A tyrosine in a beta strand stands out in this site: among mostly small and aliphatic neighbours, it offers a broad aromatic ring and a polar hydroxyl. It belongs to a DUF503 domain-containing protein from Syntrophomonadaceae, the target here. The binder is a small protein of 86 residues.

Target sequence: MVVIYGKVELHLPYSQSLKEKRQVVKSISDRVRKRFNISIAEVAGHNLWQASTLGFSAVAKSYAETERFVQALKETLDLHDEEAHVIDFEYDYVGPQP

Starting binder sequence: SNPEAEAKIAPIEALIKAILAVGDDDPELIQQLIAKIKELLNGLSEEDREEAIARIEKMIEEEADPENKERLRAVLEELKASRKSQ

In silico complex, binder last:
Amino acid sequence: MVVIYGKVELHLPYSQSLKEKRQVVKSISDRVRKRFNISIAEVAGHNLWQASTLGFSAVAKSYAETERFVQALKETLDLHDEEAHVIDFEYDYVGPQP
Amino acid sequence: SNPEAEAKIAPIEALIKAILAVGDDDPELIQQLIAKIKELLNGLSEEDREEAIARIEKMIEEEADPENKERLRAVLEELKASRKSQ
Repeated sequence: MVVIYGKVELHLPYSQSLKEKRQVVKSISDRVRKRFNISIAEVAGHNLWQASTLGFSAVAKSYAETERFVQALKETLDLHDEEAHVIDFEYDYVGPQP
Repeated sequence: SNPEAEAKIAPIEALIKAILAVGDDDPELIQQLIAKIKELLNGLSEEDREEAIARIEKMIEEEADPENKERLRAVLEELKASRKSQ
């Protein structure tokens, strides 16, 4: 069993309020949760109109499954590319190592 | 709290959530998660460490499931003890 965890830093160039930013973040978060058993939430940028940092973690059966999680998260973010741009995407693992 | 501190603390919050998701299924993974959190906390300044601990305390307060709440309290006590070289 392996845990993947990380963060996504987003820029929302067209957001003009906290409410508008939070609607975009909620849409992304809800879509990710429908595809995966993942914890995802805004962890920084709560008071910024055009920026958000999302923290995430998921439990995977294998390192190969973590690659599926990363790819699917990137695909979901790409679906929202008109509303939010990925500035940074960092992740790491916790689990048995060779 | 400033944006740099929040970015350093975010991985710690994510790992706390992972501990709850693993539950009783993998005790060795739980210990590895705790060890990683200890490592990240030890890489913080004293001010950022205090902020991270305060956020974990808030997560515990907001946790609705009594078993999860007790599990997180046990984790938090272990994290606090690691600085003192228990």

Everything below, structures and outcomes alike, is computed; no assay has tested whether any of these designs binds.

The tyrosine is Tyr5 of the target. In the starting model, the binder's helix 1 lays Pro11 and Leu15 against it, while Ala10 meets target Val43 and Ala18 meets target Val3. The backbone of Ala14 hydrogen-bonds to target Ser57. Helix 2 adds Leu29, Leu33 and Lys36, which lie near target Val94, with Leu29 and Leu33 also reaching Val3. Around this greasy centre sit charged target residues, notably Lys7 and Glu90. Each design below is compared with the reference, meaning the best design so far, and the starting binder is the first reference.

## Design 1: L29V and L33F

Both changes fall on helix 2 of the binder, where one leucine is shortened to valine and another becomes phenylalanine. The modelled interface deteriorates sharply, and the starting binder remains the reference. Before the changes, Leu29 touches target Met1, Val3 and Val94, and Leu33 touches Val3 and Val94. Afterwards the model no longer settles on a dependable placement, so no new contacts can be read. One side chain shrinks while its neighbour grows, which may upset the fit against the target's valines, but the pair does not show which change matters more.

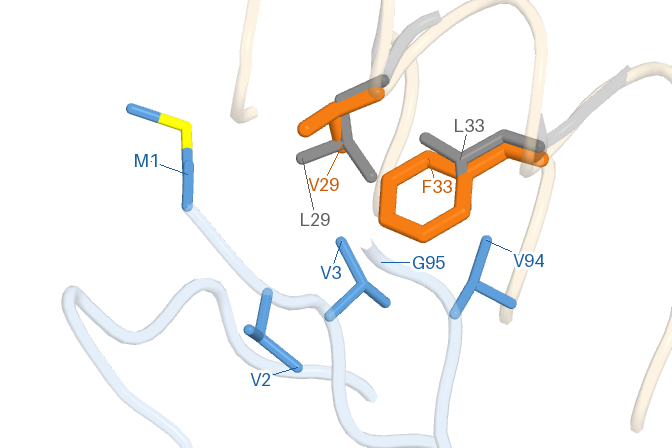
The binder changes L29V and L33F, with the old side chains in gray, the new ones in orange and target residues Met1, Val2, Val3, Val94 and Gly95 in blue, the variant being laid onto the earlier design's pose. Each close-up shows one of several predicted models, with close polar atoms joined by dashes; the text follows the consensus of the predictions, so the two can differ.

## Design 2: P11F

A single change on helix 1 replaces the binder's Pro11, which sits over target Tyr5, with phenylalanine. The modelled interface improves greatly, and P11F is carried into the new reference. Proline touches only Tyr5; Phe11 keeps that contact and extends to target Gly6 and Lys7. Nearby, the binder's Ala7 also comes to rest against Lys7, while Glu6 loses Ala44 and Val22 loses Val59. The likely reason is size: the larger aromatic side chain covers more of the strand around Tyr5 than the compact proline can.

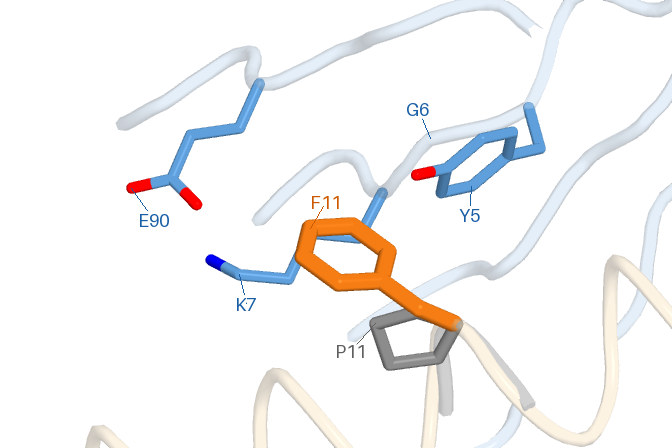
The binder change P11F beside target residues Tyr5, Gly6, Lys7 and Glu90.

## Design 3: F11R and A18T

Here Phe11 becomes arginine and, further along helix 1, Ala18 becomes threonine. The modelled interface deteriorates sharply, so the reference stands. In the reference, Phe11 covers target Tyr5, Gly6 and Lys7, and Ala18 sits against target Val3. With both changes in place, the binder has no reliable modelled position on the target. A positive charge at position 11 would lie close to Lys7, also positive, and repulsion there may contribute. Threonine's share remains unknown.

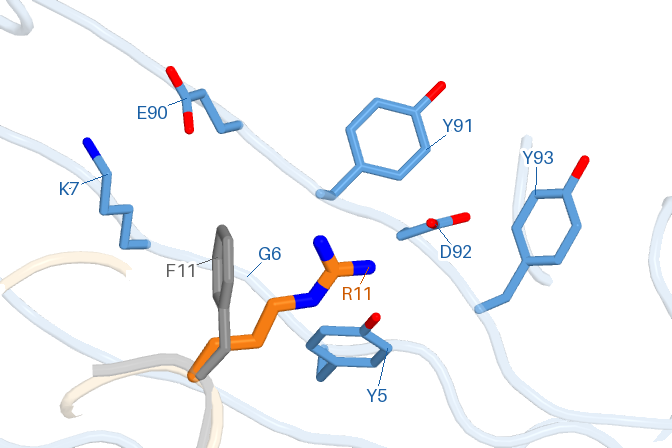
The binder change F11R, laid onto the earlier design's pose, with target residues Tyr5, Gly6, Lys7, Glu90, Tyr91, Asp92 and Tyr93.

## Design 4: A7D and D25F

One change puts an aspartate at position 7 on helix 1; the other puts a phenylalanine at position 25, in the loop after that helix. The modelled interface deteriorates sharply, and neither change is kept. Ala7 rests against target Lys7 in the reference, yet Asp7 holds no steady contact despite its opposite charge. Asp25 makes only marginal contact with target Met1, whereas Phe25 lands on Ser39, Ala41, Val43, Gly55, Phe56 and Ser57. Contacts made by the binder's Glu13 and Arg55 with Val43, and by Val22 with Met1, disappear. So large a shift suggests that the exposed aromatic draws the binder into a different placement, though the two changes cannot be separated.

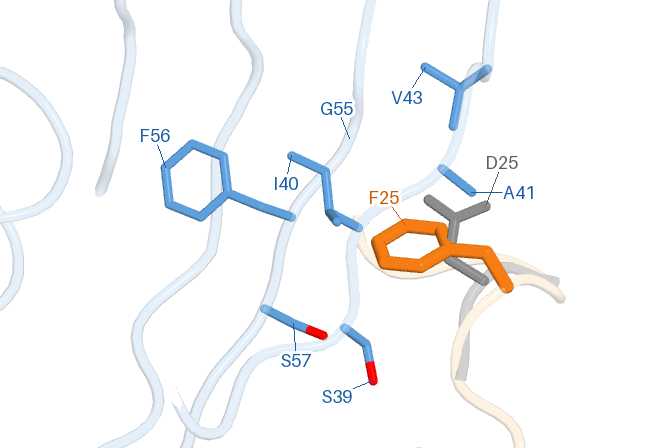
The binder change D25F, with the old binder laid onto the new pose, near target residues Ser39, Ile40, Ala41, Val43, Gly55, Phe56 and Ser57.

## Design 5: L33K

Leu33, on helix 2 of the binder, is replaced by lysine. This one change makes the modelled interface deteriorate sharply, and leucine stays. In the reference, Leu33 lies against target Val3 and Val94, a wholly aliphatic setting. With Lys33, the model gives no trustworthy placement from which to read contacts. A charged side chain is poorly suited to a spot between two valines, where it would have to give up water for little in return; that is the probable cause.

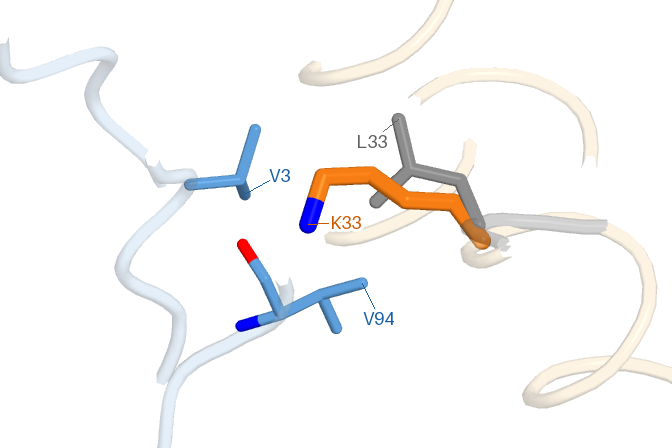
The binder change L33K, laid onto the earlier design's pose, with target residues Val3 and Val94.

## Design 6: F11M

Position 11 changes again, this time from phenylalanine to methionine. The modelled interface deteriorates sharply, and Phe11 remains in the reference. Curiously, Met11 still touches target Tyr5, Gly6 and Lys7, just as phenylalanine does, and the binder's Lys36 on helix 2 gains a contact with Tyr5. The contacts therefore don't explain the fall. What methionine lacks is an aromatic ring, which may matter beside a tyrosine.

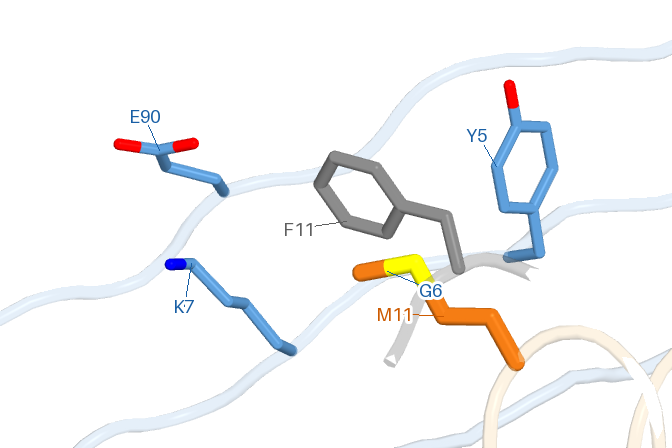
The binder change F11M beside target residues Tyr5, Gly6, Lys7 and Glu90.

## Design 7: A14V

Ala14 sits one helical turn beyond Phe11's neighbourhood, on the face of helix 1 turned towards the target, and here it becomes valine. The modelled interface stays about the same, so the reference does not change. Alanine's recorded link is a hydrogen bond from its backbone to target Ser57. Valine keeps that bond and adds side-chain contacts with target Tyr5, Gly55 and Phe56. The extra nonpolar contact seems to bring no net gain, and the contacts alone do not say why.

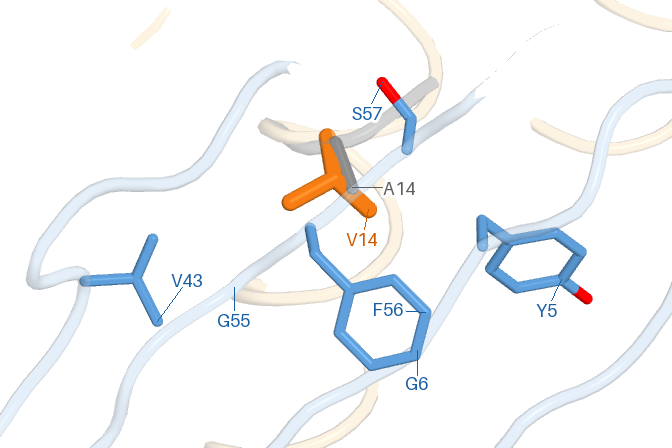
The binder change A14V near target residues Tyr5, Gly6, Val43, Gly55, Phe56 and Ser57.

## Design 8: F11K

Lysine now takes the place of Phe11 on helix 1. The modelled interface deteriorates plainly, and phenylalanine is retained. Lys11 still lies against target Tyr5 and forms a salt bridge with target Glu90, but contact with Gly6 and Lys7 is gone. Elsewhere, the binder's Lys36 picks up Tyr5 while Val22 loses Met1. The new charge pairing apparently does not repay the loss of the aromatic side chain's nonpolar cover.

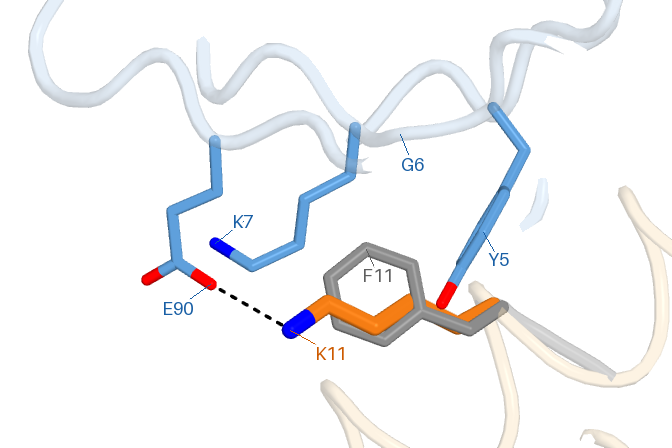
The binder change F11K beside target residues Tyr5, Gly6, Lys7 and Glu90.

## Design 9: F11L

Leucine, nonpolar but without a ring, replaces Phe11. Again the modelled interface deteriorates sharply, leaving the reference as it was. Leu11 keeps its hold on target Tyr5 and Gly6 but no longer reaches Lys7. Being smaller than phenylalanine, it probably covers this part of the strand less completely, so greasiness alone does not appear to be enough here.

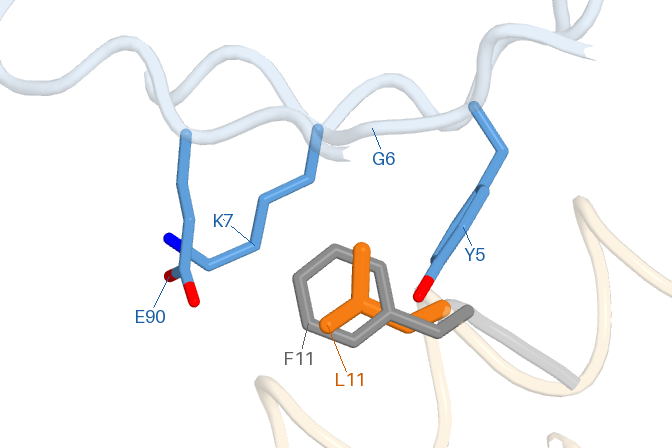
The binder change F11L beside target residues Tyr5, Gly6, Lys7 and Glu90.

## Design 10: F11W

Tryptophan, aromatic like phenylalanine but bulkier, is placed at position 11. The modelled interface deteriorates sharply, and Phe11 is kept. Trp11 touches target Tyr5 and Gly6 but not Lys7, and the binder's Glu13 loses its contact with target Val43. The larger ring system may simply be too big for the space, which would mean that this position is sensitive to size as well as aromaticity.

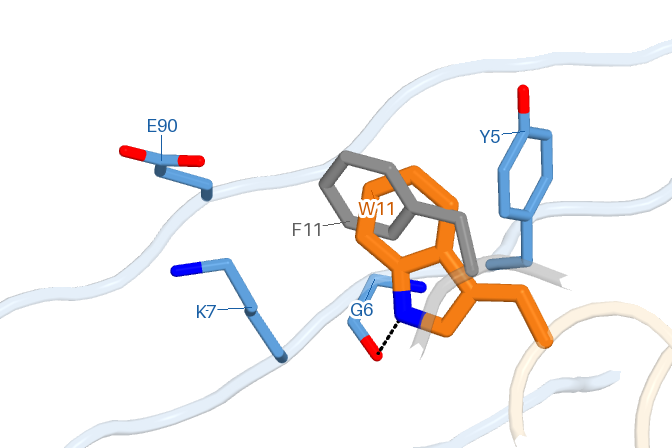
The binder change F11W beside target residues Tyr5, Gly6, Lys7 and Glu90.

## Design 11: L15M and Q32L

Leu15, on helix 1, becomes methionine, while Gln32, on helix 2, becomes leucine. Together they make the modelled interface deteriorate sharply, and neither enters the reference. Met15 still rests against target Tyr5, as leucine did. Gln32 has only loose contact with target Val94, Gly95 and Pro96; Leu32 settles more firmly on Gly95. Nothing in these contacts accounts for so large a drop, and the pairing leaves open which change is responsible.

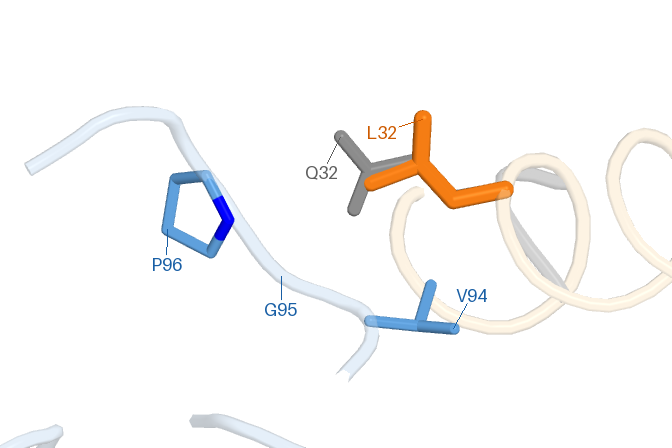
The binder change Q32L near target residues Val94, Gly95 and Pro96.

## Design 12: F11M and A14G

Methionine returns at position 11, now accompanied by glycine in place of Ala14. The modelled interface deteriorates sharply, and the reference is unchanged. Met11 touches target Tyr5, Gly6 and Glu90 but misses Lys7, whereas Gly14 preserves the backbone hydrogen bond to Ser57. The binder's Lys36 gains Tyr5, and Glu13 loses Val43. Since F11M alone also brings a sharp decline, methionine may account for much of this one; glycine's own effect stays hidden.

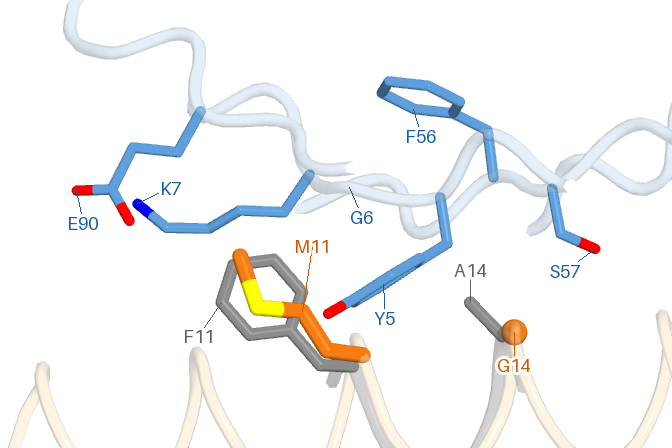
The binder changes F11M and A14G near target residues Tyr5, Gly6, Lys7, Phe56, Ser57 and Glu90.

## Design 13: A7V and Q32F

Valine replaces Ala7 near the start of helix 1, and phenylalanine replaces Gln32 on helix 2. The modelled interface deteriorates plainly, so both changes are dropped. Val7 still meets target Lys7, and Phe32 rests on target Gly95 and Pro96. The side chain of the binder's Asp26 gains a hydrogen bond to the backbone of Met1, and Leu29 trades Val94 for Val2. Against this, Glu13 loses its contact with Val43, and Arg55 on helix 3 loses its hydrogen bond to that residue's backbone. The added bulk may disturb the helices' seating, but neither change can be singled out.

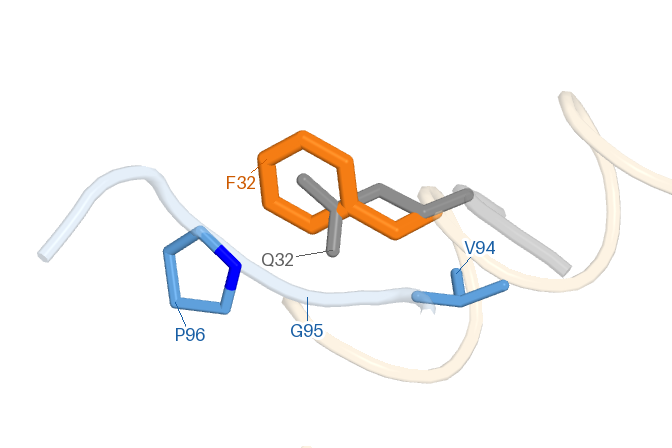
The binder change Q32F near target residues Val94, Gly95 and Pro96.

## Design 14: A14M

Position 14 on helix 1 is changed once more, from alanine to methionine. The modelled interface improves plainly, and A14M joins P11F in the new reference. The backbone hydrogen bond to target Ser57 is kept, and the side chain now lies against target Gly55 and Phe56. Two peripheral contacts vanish: Glu13 with Val43, and Val22 with Met1. Methionine is longer and more flexible than valine, which left the outcome level here, and that added reach may help it use the nonpolar surface around Phe56.

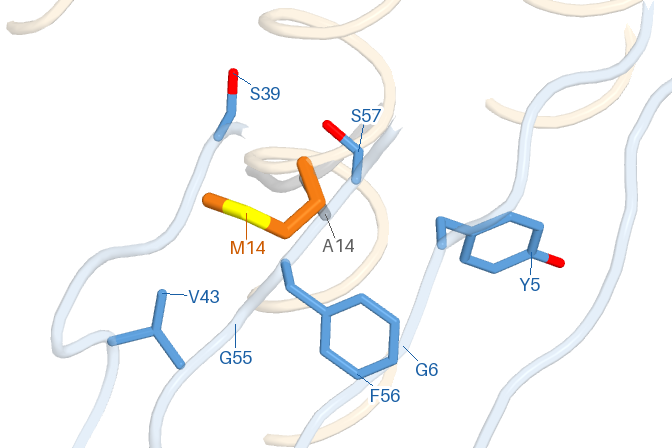
The binder change A14M near target residues Tyr5, Gly6, Ser39, Val43, Gly55, Phe56 and Ser57.

## Design 15: A18V and K36R

Ala18 on helix 1 becomes valine, and Lys36 on helix 2 becomes arginine. The modelled interface deteriorates sharply; the reference keeps alanine and lysine. Val18 still touches target Val3. Arg36 makes a rich set of contacts: it lies against Tyr5 and Val94, hydrogen-bonds to Tyr5 and to the backbone of Tyr93, and forms a salt bridge with Asp92. Yet Met14 loses its backbone hydrogen bond to Ser57. Extra bulk at position 18 may push helix 1 slightly off the strands, though the pair leaves this unproven.

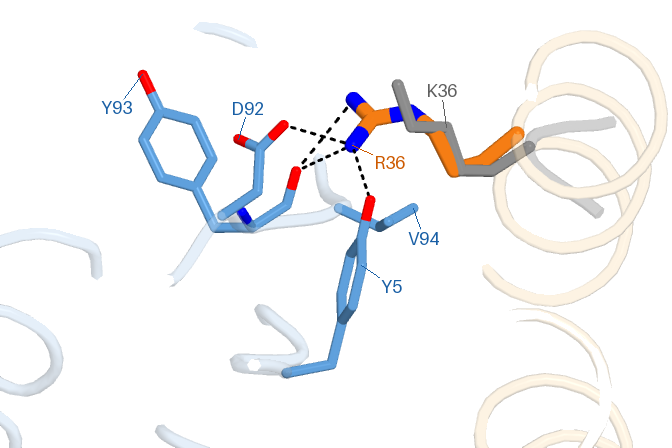
The binder change K36R near target residues Tyr5, Asp92, Tyr93 and Val94.

## Design 16: K17P and Q32L

Proline replaces Lys17 on helix 1, and leucine again replaces Gln32 on helix 2. The modelled interface improves plainly, and both changes are carried forward. Pro17 touches target Ser39, as lysine did. Gln32 rests on target Gly95, while Leu32 covers both Gly95 and Pro96. Met14 also gains Val43, and Leu29 gains Val2. A nonpolar leucine suits the proline-containing loop better than a polar glutamine, which may be part of the reason, but the gain belongs to the pair.

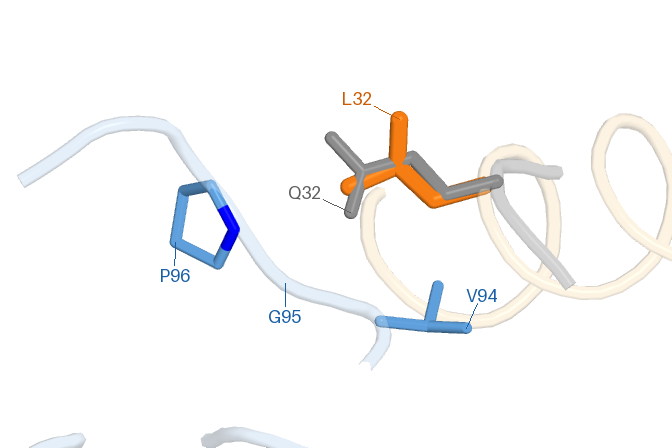
The binder change Q32L near target residues Val94, Gly95 and Pro96.

## The final design

The last design is the best overall, its modelled interface greatly improved over the starting binder's. It carries P11F, A14M, K17P and Q32L.

Final binder sequence: SNPEAEAKIAFIEMLIPAILAVGDDDPELIQLLIAKIKELLNGLSEEDREEAIARIEKMIEEEADPENKERLRAVLEELKASRKSQ

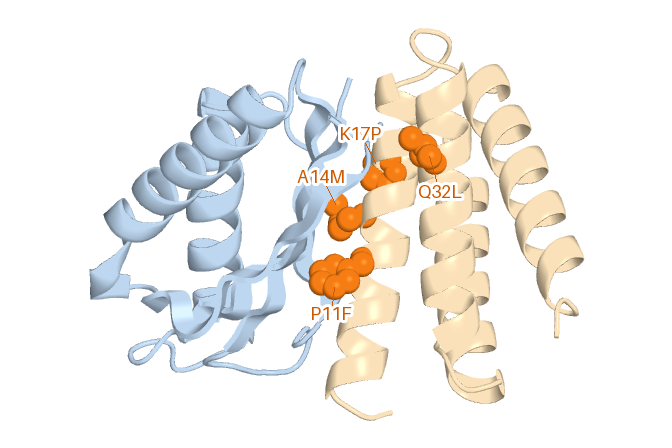
The whole final complex, with the target in pale blue, the binder in pale orange and the side chains that differ from the starting binder shown as orange spheres.

## What this target wants from a binder

The predictions favor a helix laid along the strand that carries Tyr5, with phenylalanine at binder position 11. Methionine, leucine, tryptophan and lysine each do worse there on their own, so the site seems to ask for an aromatic ring of moderate size. At position 14, a long, flexible, nonpolar side chain such as methionine is favored near Gly55 and Phe56; valine merely matches alanine.

On helix 2, leucine at position 33 suits the target's Val3 and Val94, and lysine there is clearly disfavored. Keeping leucine at 15 and 29, and alanine at 18, is also the safer reading, although their replacements were modelled only alongside other changes. The same caution applies to keeping alanine at 7, aspartate at 25 and lysine at 36.

Leucine at 32, facing Gly95 and Pro96, is promising but not settled: it accompanies a sharp decline with L15M and a plain improvement with K17P. Proline at 17 shares that uncertainty. Above all, the predictions warn against burying charge among the valines, and against judging a change by its new contacts alone: Arg36 gains many, yet its design fares far worse.